A lone phenylalanine sits in the C-terminal tail of small ribosomal subunit protein uS17c from Cyanophora paradoxa, an aromatic ring among mostly polar and charged neighbors. That tail and a set of strands bearing both aliphatic and basic side chains formed the target site for a helical minibinder of 90 residues.

Target sequence: MASKERVGVVIRNPQEKTVIVAVNNRVRHNKYSKIIIRTKKYQVHDHSHICKLGDEVKISEVKPISKTKRWIISEVLSSTVNPEKFGD

Starting binder sequence: HLSPEERRVKREILRRYARAYKRAFRIAAKVDDPEERRRVLERELDRGVLLINADYLYVGYDLQPSLEEVEELRSMAQEEVEAEVAAAAQ

Here is the predicted structure of the unmutated complex.
């Protein structure tokens, strides 16, 4: 499959080159013609140790070298979205 | 079968969703072009929901509103903002 890119927010600090990123997904029910947003946690490899809690990041899907890591950090889009302001 | 604590957190999430939806509708209401207004609304809803859910997922709660709850919150927010805009035009 072609690589897919997603945007999300780091919700757990990297400690072992792995970060947890919250990402929105759109879920559609064709019968109801409704779209709802579901936010999911993704396990993401941060090889360069560049992510901090609250950073807005772009992640890319990679072909699995490991069964547990299918996403990598592609780019930090904005430093630290202040966690105190989540949902404000 | 939510615990009392989980019920409190869920109510807080719903309240924050309601505020985020109203904020998004208010921002979008300032945009004249219908196509751009729709894009602005969806962008602001998407960001608001992400930040709320990230906050609670960070502390270990996954109590995101159901489809029915979201539809009610959206409808209420839209009606409230439309009324505000209509009143301001008087």
């Amino acid at each position: 499959m072609a690589s897919k890119e997603r945007v999300g927010v780091v919700i757990r600090n990297p400690q072992e080159k792995t970060v947890i990123v919250a990402v929105n997904n759109r879920v559609r029910h064709n019968k109801y013609s409704k779209i709802i947003i579901r936010t999911k946690k993704y396990q993401v490899h941060d090889h360069s140790h560049i992510c901090k809690l609250g950073d807005e990041v772009k992640i890319s899907e990679v072909k699995p070298i490991s069964k547990t890591k299918r996403w990598i950090i592609s780019e930090v889009l904005s430093s630290t979205v202040n966690p105190e302001k989540f949902g404000d | 079968h939510l615990s009392p604590e989980e019920r409190r957190v869920k109510r807080e999430i719903l309240r924050r969703y309601a505020r985020a939806y109203k904020r998004a509708f208010r921002i979008a209401a300032k945009v004249d072009d219908p196509e751009e207004r729709r894009r602005v609304l969806e962008r602001e809803l998407d960001r608001g929901v992400l930040l709320i859910n990230a906050d609670y997922l960070y502390v270990g709660y996954d109590l995101q509103p159901s489809l029915e709850e979201v539809e009610e919150l959206r409808s209420m927010a839209q009606e409230e903002v439309e009324a505000e805009v209509a009143a301001a035009a008087q």

All structures and outcomes described here came from computation, and none was measured in an experiment.

In the starting model, the binder's second helix lay across the target's strands and reached the tail at Phe86, which Arg16 of the first helix also contacted. The binder's following loop and third helix ran along the target from Lys34 to Thr39. Each variant was compared with the reference, meaning the best design up to that point.

Leu45Ile + Asp46Glu changed adjacent residues in the binder's second helix. Leu45 had no persistent contact, while Asp46 formed a salt bridge with target Arg26, rested against Ile37 and hydrogen-bonded through its backbone to Asn24. Predicted affinity was higher, and this variant became the reference. Glu46 kept the same partners, and Ile45 grazed target Ile37. The longer acid may have reached Arg26 more comfortably, but neither substitution was tested alone.

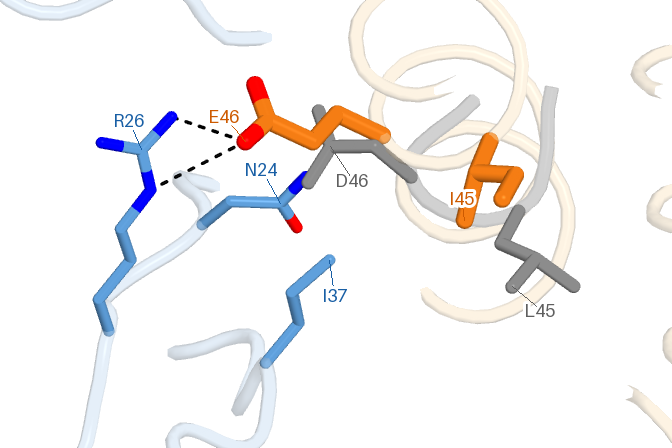
Leu45Ile + Asp46Glu beside target Asn24, Arg26 and Ile37, with old side chains in gray, new ones in orange and target residues in blue. The close-ups each come from a single predicted structure, whose polar contacts are dashed; some don't hold up in repeat predictions, and the text doesn't count them.

Leu67Phe put an aromatic ring in the third helix, where leucine had lain against target His29, Tyr32 and Ile36. The variant ranked about the same, so the reference stood. Phenylalanine retained those neighbors and added Lys34, while binder Leu57 lost contact with target Lys41. This patch apparently had room for a larger hydrophobic group without rewarding it.

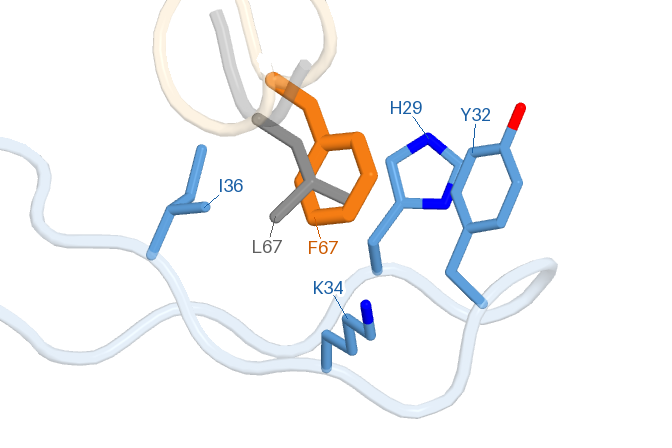
Leu67Phe with target His29, Tyr32, Lys34 and Ile36.

Leu50Gly removed a second-helix side chain that nestled among target Gly8, Val9, Ala22, Val23 and Asn24. The modelled interaction got much weaker. Glycine only brushed Asn24 and Thr39, the binder shifted, and its Glu46 lost the hydrogen bond to target Asn24. A new salt bridge from binder Glu42 to target Arg26 did not compensate. Leucine probably anchored the helix by covering this largely nonpolar patch, and glycine may also have made the helix less stable.

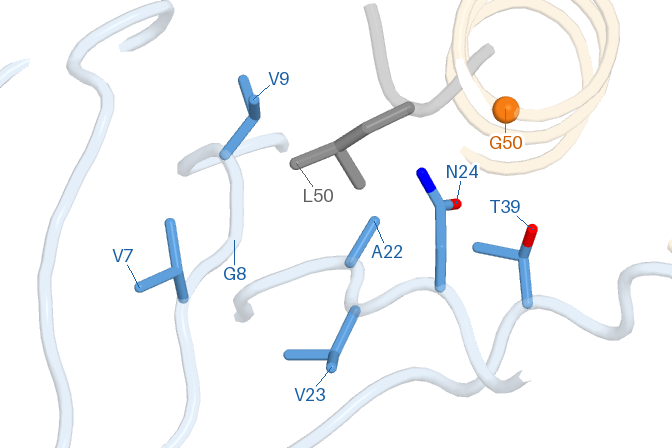
Leu50Gly with target Gly8, Val9, Ala22, Val23, Asn24 and Thr39.

Gln64Leu + Leu67Ile altered the binder's loop and third helix. Gln64 had lain along target Arg38 and Thr39, hydrogen-bonding to the Thr39 backbone, and Leu67 had touched His29, Tyr32 and Ile36. The pair was computed to be strongly unfavorable, and the binder could not be placed reliably on the target. Leucine cannot supply glutamine's side-chain hydrogen bond, and β-branched isoleucine fits a helix differently from leucine, so either change could have contributed.

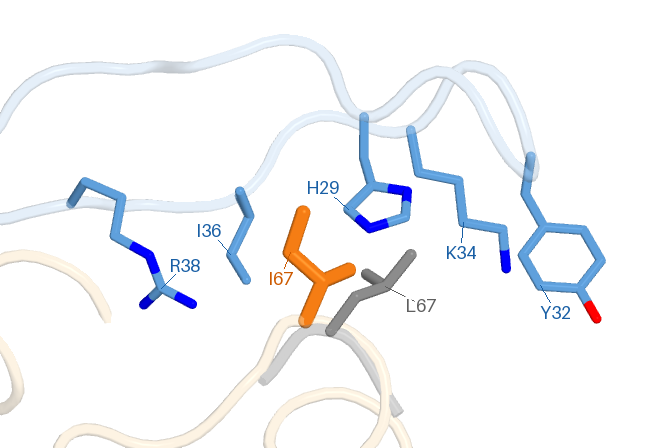
Leu67Ile, with the variant laid onto the earlier design's pose, near target His29, Tyr32, Lys34, Ile36 and Arg38.

Leu50Gly + Gln64Tyr replaced both the leucine over target Val9 and Ala22 and the glutamine bonded to target Thr39. This variant ranked far lower, with no trustworthy bound arrangement. Because Leu50Gly had been very costly by itself, the result said little about tyrosine at position 64.

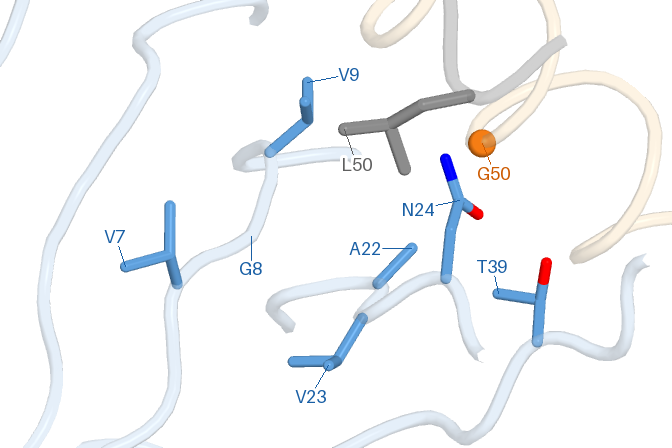
Leu50Gly in the double variant, with target Val9, Ala22, Asn24 and their neighbors.

Ala54Asp + Leu57Tyr fell further along the second helix, where Ala54 touched target Val9 and Leu57 leaned on Thr39 and Lys41. Predicted affinity was far lower. The model was too uncertain for new contacts to be read. A carboxylate beside a nonpolar surface and a bulky ring in leucine's place were both plausible causes, and their effects could not be separated.

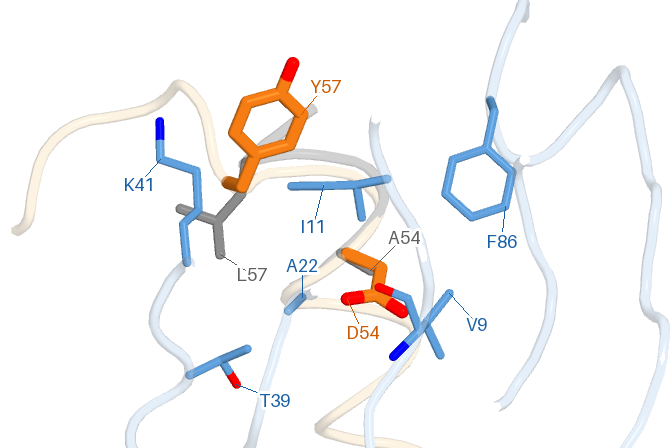
Ala54Asp + Leu57Tyr, laid onto the earlier design's pose, with target Val9, Ile11, Ala22, Thr39, Lys41 and Phe86.

Asn53Thr exchanged one small polar residue for another in the second helix, where asparagine both packed against and hydrogen-bonded to target Thr39. The substitution was computed to be highly unfavorable. Threonine still made a hydrogen bond to Thr39, but the packing was gone and the binder sat differently. Its shorter, branched side chain probably could not make that bond from the original position. Keeping a hydrogen-bond partner does not guarantee keeping the geometry.

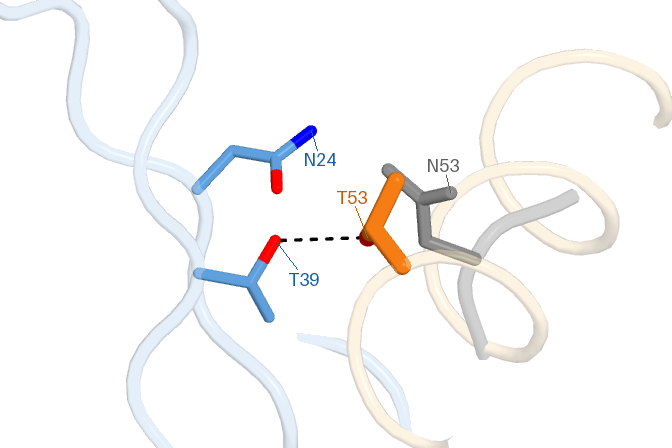
Asn53Thr with target Asn24 and Thr39.

Val49Leu + Leu67Ser enlarged the second-helix residue resting on target Ile37 and shrank the third-helix residue against His29, Tyr32 and Ile36. The modelled interaction became far weaker, and no dependable binding mode emerged. Serine presumably gave up nonpolar contact that leucine and phenylalanine had both supplied, although crowding at position 49 could also have mattered.

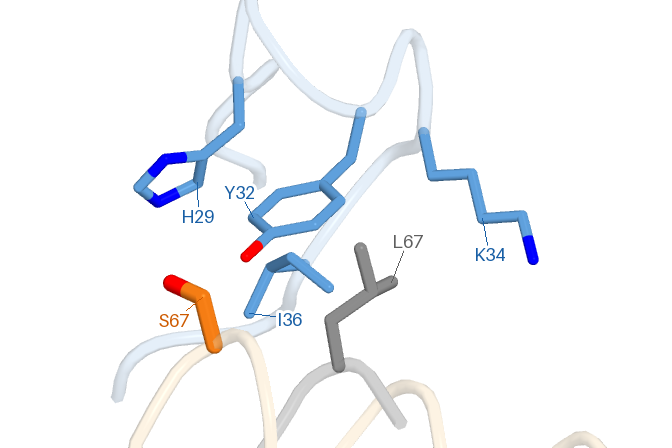
Leu67Ser with target His29, Tyr32, Lys34 and Ile36.

Leu57Asp placed an acid where the binder's leucine had met target Thr39 and Lys41. It ranked lower than the reference. Despite the prospect of pairing with that lysine, aspartate made no lasting contact, and the binder adopted another orientation. Leucine's reach and nonpolar surface seem to have suited this spot better than a short charged group.

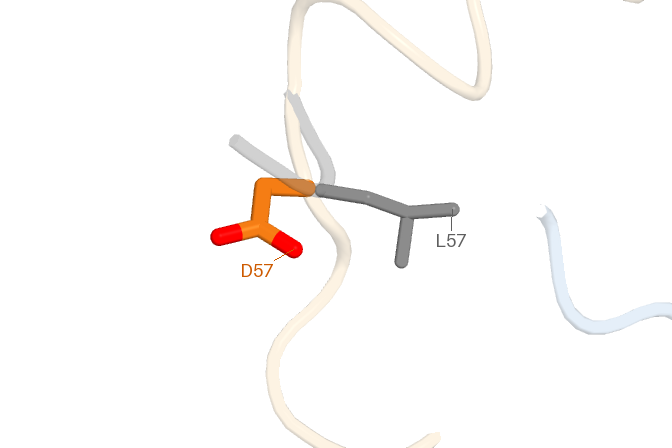
Leu57Asp, with the old binder laid onto the new pose and no target residue near enough to be drawn.

Asp55Arg reversed a charge in the second helix, at a residue that had touched Lys85 in the target's tail. Predicted affinity was higher, and the substitution was carried forward. Arginine lay against target Glu84 and Phe86, hydrogen-bonded to their backbones and formed a salt bridge with Asp88. Binder Arg16 also paired with Asp88, while binder Leu51 and Tyr58 gained target Phe86 and Pro83, respectively. In exchange, Tyr58 left Phe86 and binder Leu57 left target Lys41. A long side chain without negative charge probably suited the acidic tail better.

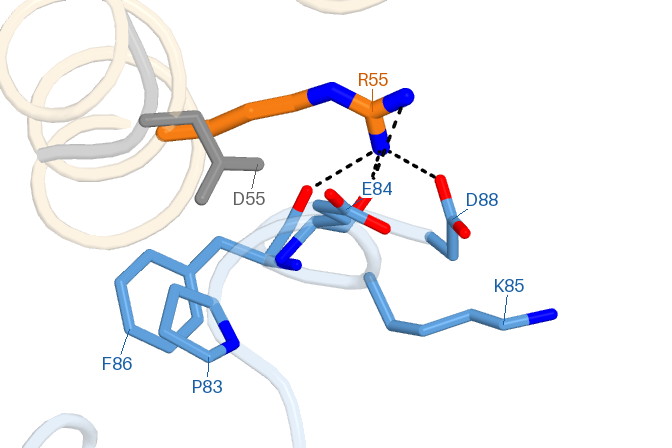
Asp55Arg with target Pro83, Glu84, Lys85, Phe86 and Asp88.

Arg55Tyr then replaced that arginine, with its links to target Glu84, Phe86 and Asp88. The modelled interaction was essentially unchanged, and arginine stayed. Tyrosine kept only the packing against Phe86; elsewhere, binder Leu51 lost Phe86 and binder Leu67 gained target Lys34. Arginine's polar bonds thus appeared dispensable. The earlier gain more likely came from removing aspartate or from covering Phe86, which both replacements did.

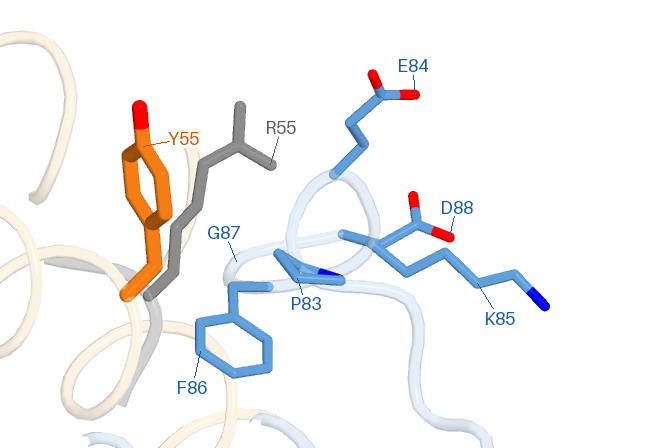
Arg55Tyr with the target's tail from Pro83 to Asp88.

Arg19Glu reversed a charge in the first helix, where arginine only skimmed target Gly87 and Asp88. Predicted affinity stayed about level, and the reference was retained. Glutamate had no regular partner, binder Glu42 gained a salt bridge to target Arg26, and binder Leu50 lost target Gly8. Position 19 was probably too peripheral for its charge to matter much.

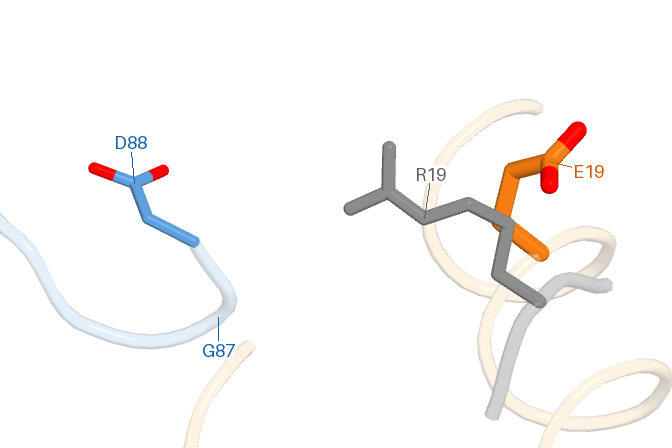
Arg19Glu with target Gly87 and Asp88.

Arg16His + Ala54Met changed the first-helix arginine paired with target Asp88 and the alanine next to target Val9 and Phe86. Together they ranked much lower. Histidine made no sustained contact, and methionine lay against Val9 and Ile11. Binder Leu50 lost target Gly8 and Val23, and binder Arg55 lost its hydrogen bond to Glu84. Methionine may have wedged the helix away from the strands, but the missing salt bridge could have shared the blame.

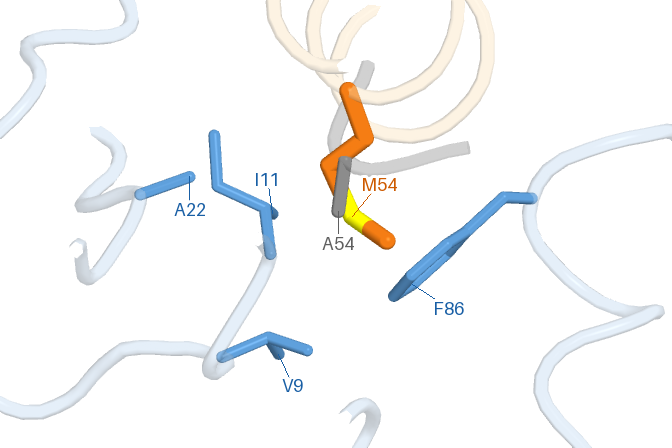
Ala54Met with target Val9, Ile11, Ala22 and Phe86.

Val59Leu lengthened a residue late in the second helix that had no consistent contact with the target. The change was computed to be favorable and entered the reference. Leucine made only glancing contact with target Glu84, and neighboring binder Tyr58 now rested on Glu84 too. These small differences hardly explained the gain, though leucine's greater helix propensity may have steadied this segment.

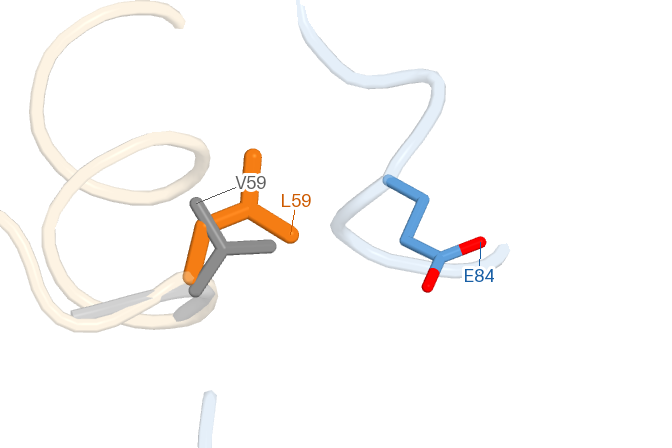
Val59Leu with target Glu84.

Ile45Met + Gln64Ala replaced the isoleucine that grazed target Ile37 and the loop glutamine that held Arg38 and Thr39. The modelled interaction got weaker. Neither new side chain kept a stable contact, and binder Leu50 lost target Val9. Loss of glutamine's packing and hydrogen bond seemed the likelier cause, although position 64 was never changed alone.

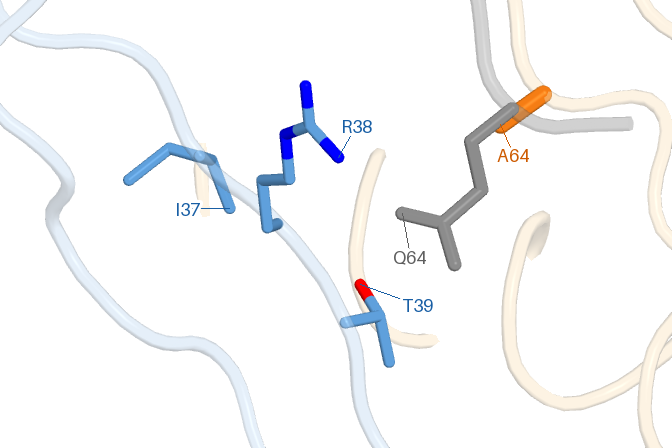
Gln64Ala with target Ile37, Arg38 and Thr39.

Ala54Glu introduced a longer, charged side chain where the binder's alanine touched target Phe86. Predicted affinity was much lower. Glutamate lay against target Val9 and the binder shifted, bringing its Tyr58 onto Phe86. Binder Arg16 lost its salt bridge to Asp88, Glu46 its hydrogen bond to Asn24, and Leu50 its contact with Val9. Every variant with a larger residue here, charged or not, had fared badly, which suggested limited space, though only this one isolated the position.

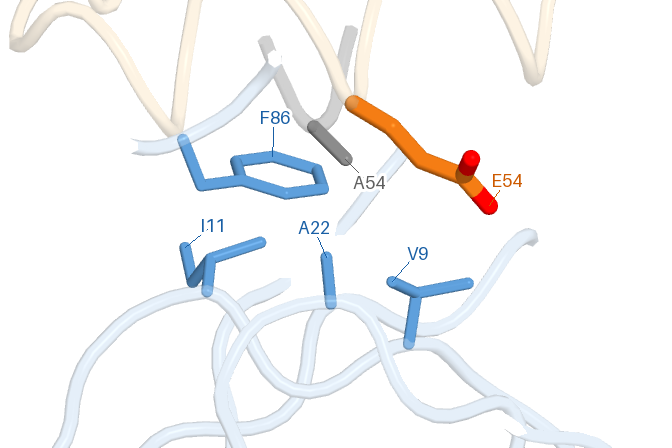
Ala54Glu with target Val9, Ile11, Ala22 and Phe86.

The best design overall carried Leu45Ile + Asp46Glu + Asp55Arg + Val59Leu. It ranked far higher than the starting binder, and its interface was predicted with confidence.

Final binder sequence: HLSPEERRVKREILRRYARAYKRAFRIAAKVDDPEERRRVLEREIERGVLLINARYLYLGYDLQPSLEEVEELRSMAQEEVEAEVAAAAQ

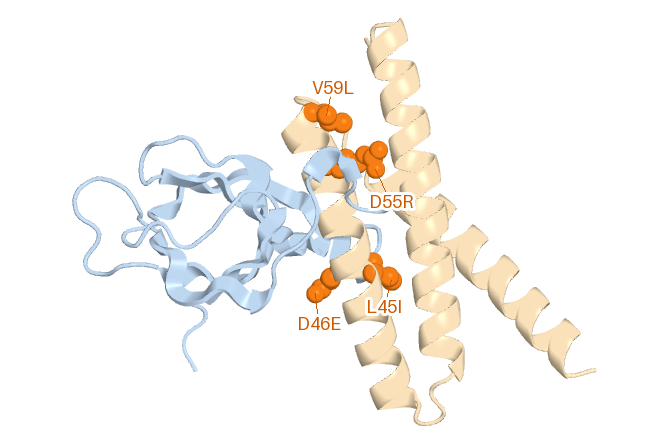
The whole final complex, with the target in pale blue, the binder in pale orange and side chains that differ from the start as orange spheres.

The predictions favored a binder whose second helix fitted closely against the target's strands. That meant a hydrophobic Leu50 over target Val9 and Ala22, Asn53 bonded to Thr39, a small Ala54 near Phe86, and a nonpolar Leu57 beside Thr39. At one end of this stretch, the best design had an acid at position 46 facing target Arg26, with Ile45 and Val49 near Ile37. At the other, the predictions preferred arginine or tyrosine at position 55 against target Phe86, and leucine over valine at position 59. With less direct support, they favored keeping binder Arg16 near target Asp88, Gln64 on the Thr39 backbone, and leucine or phenylalanine at position 67 against His29 and Ile36.

The changes to avoid, by these predictions, were stripping the side chain from position 50, putting threonine at 53, enlarging 54, and placing aspartate at 55 or 57. Across the series, preserving the close fit of the helix appeared to matter more than adding a salt bridge at its edge.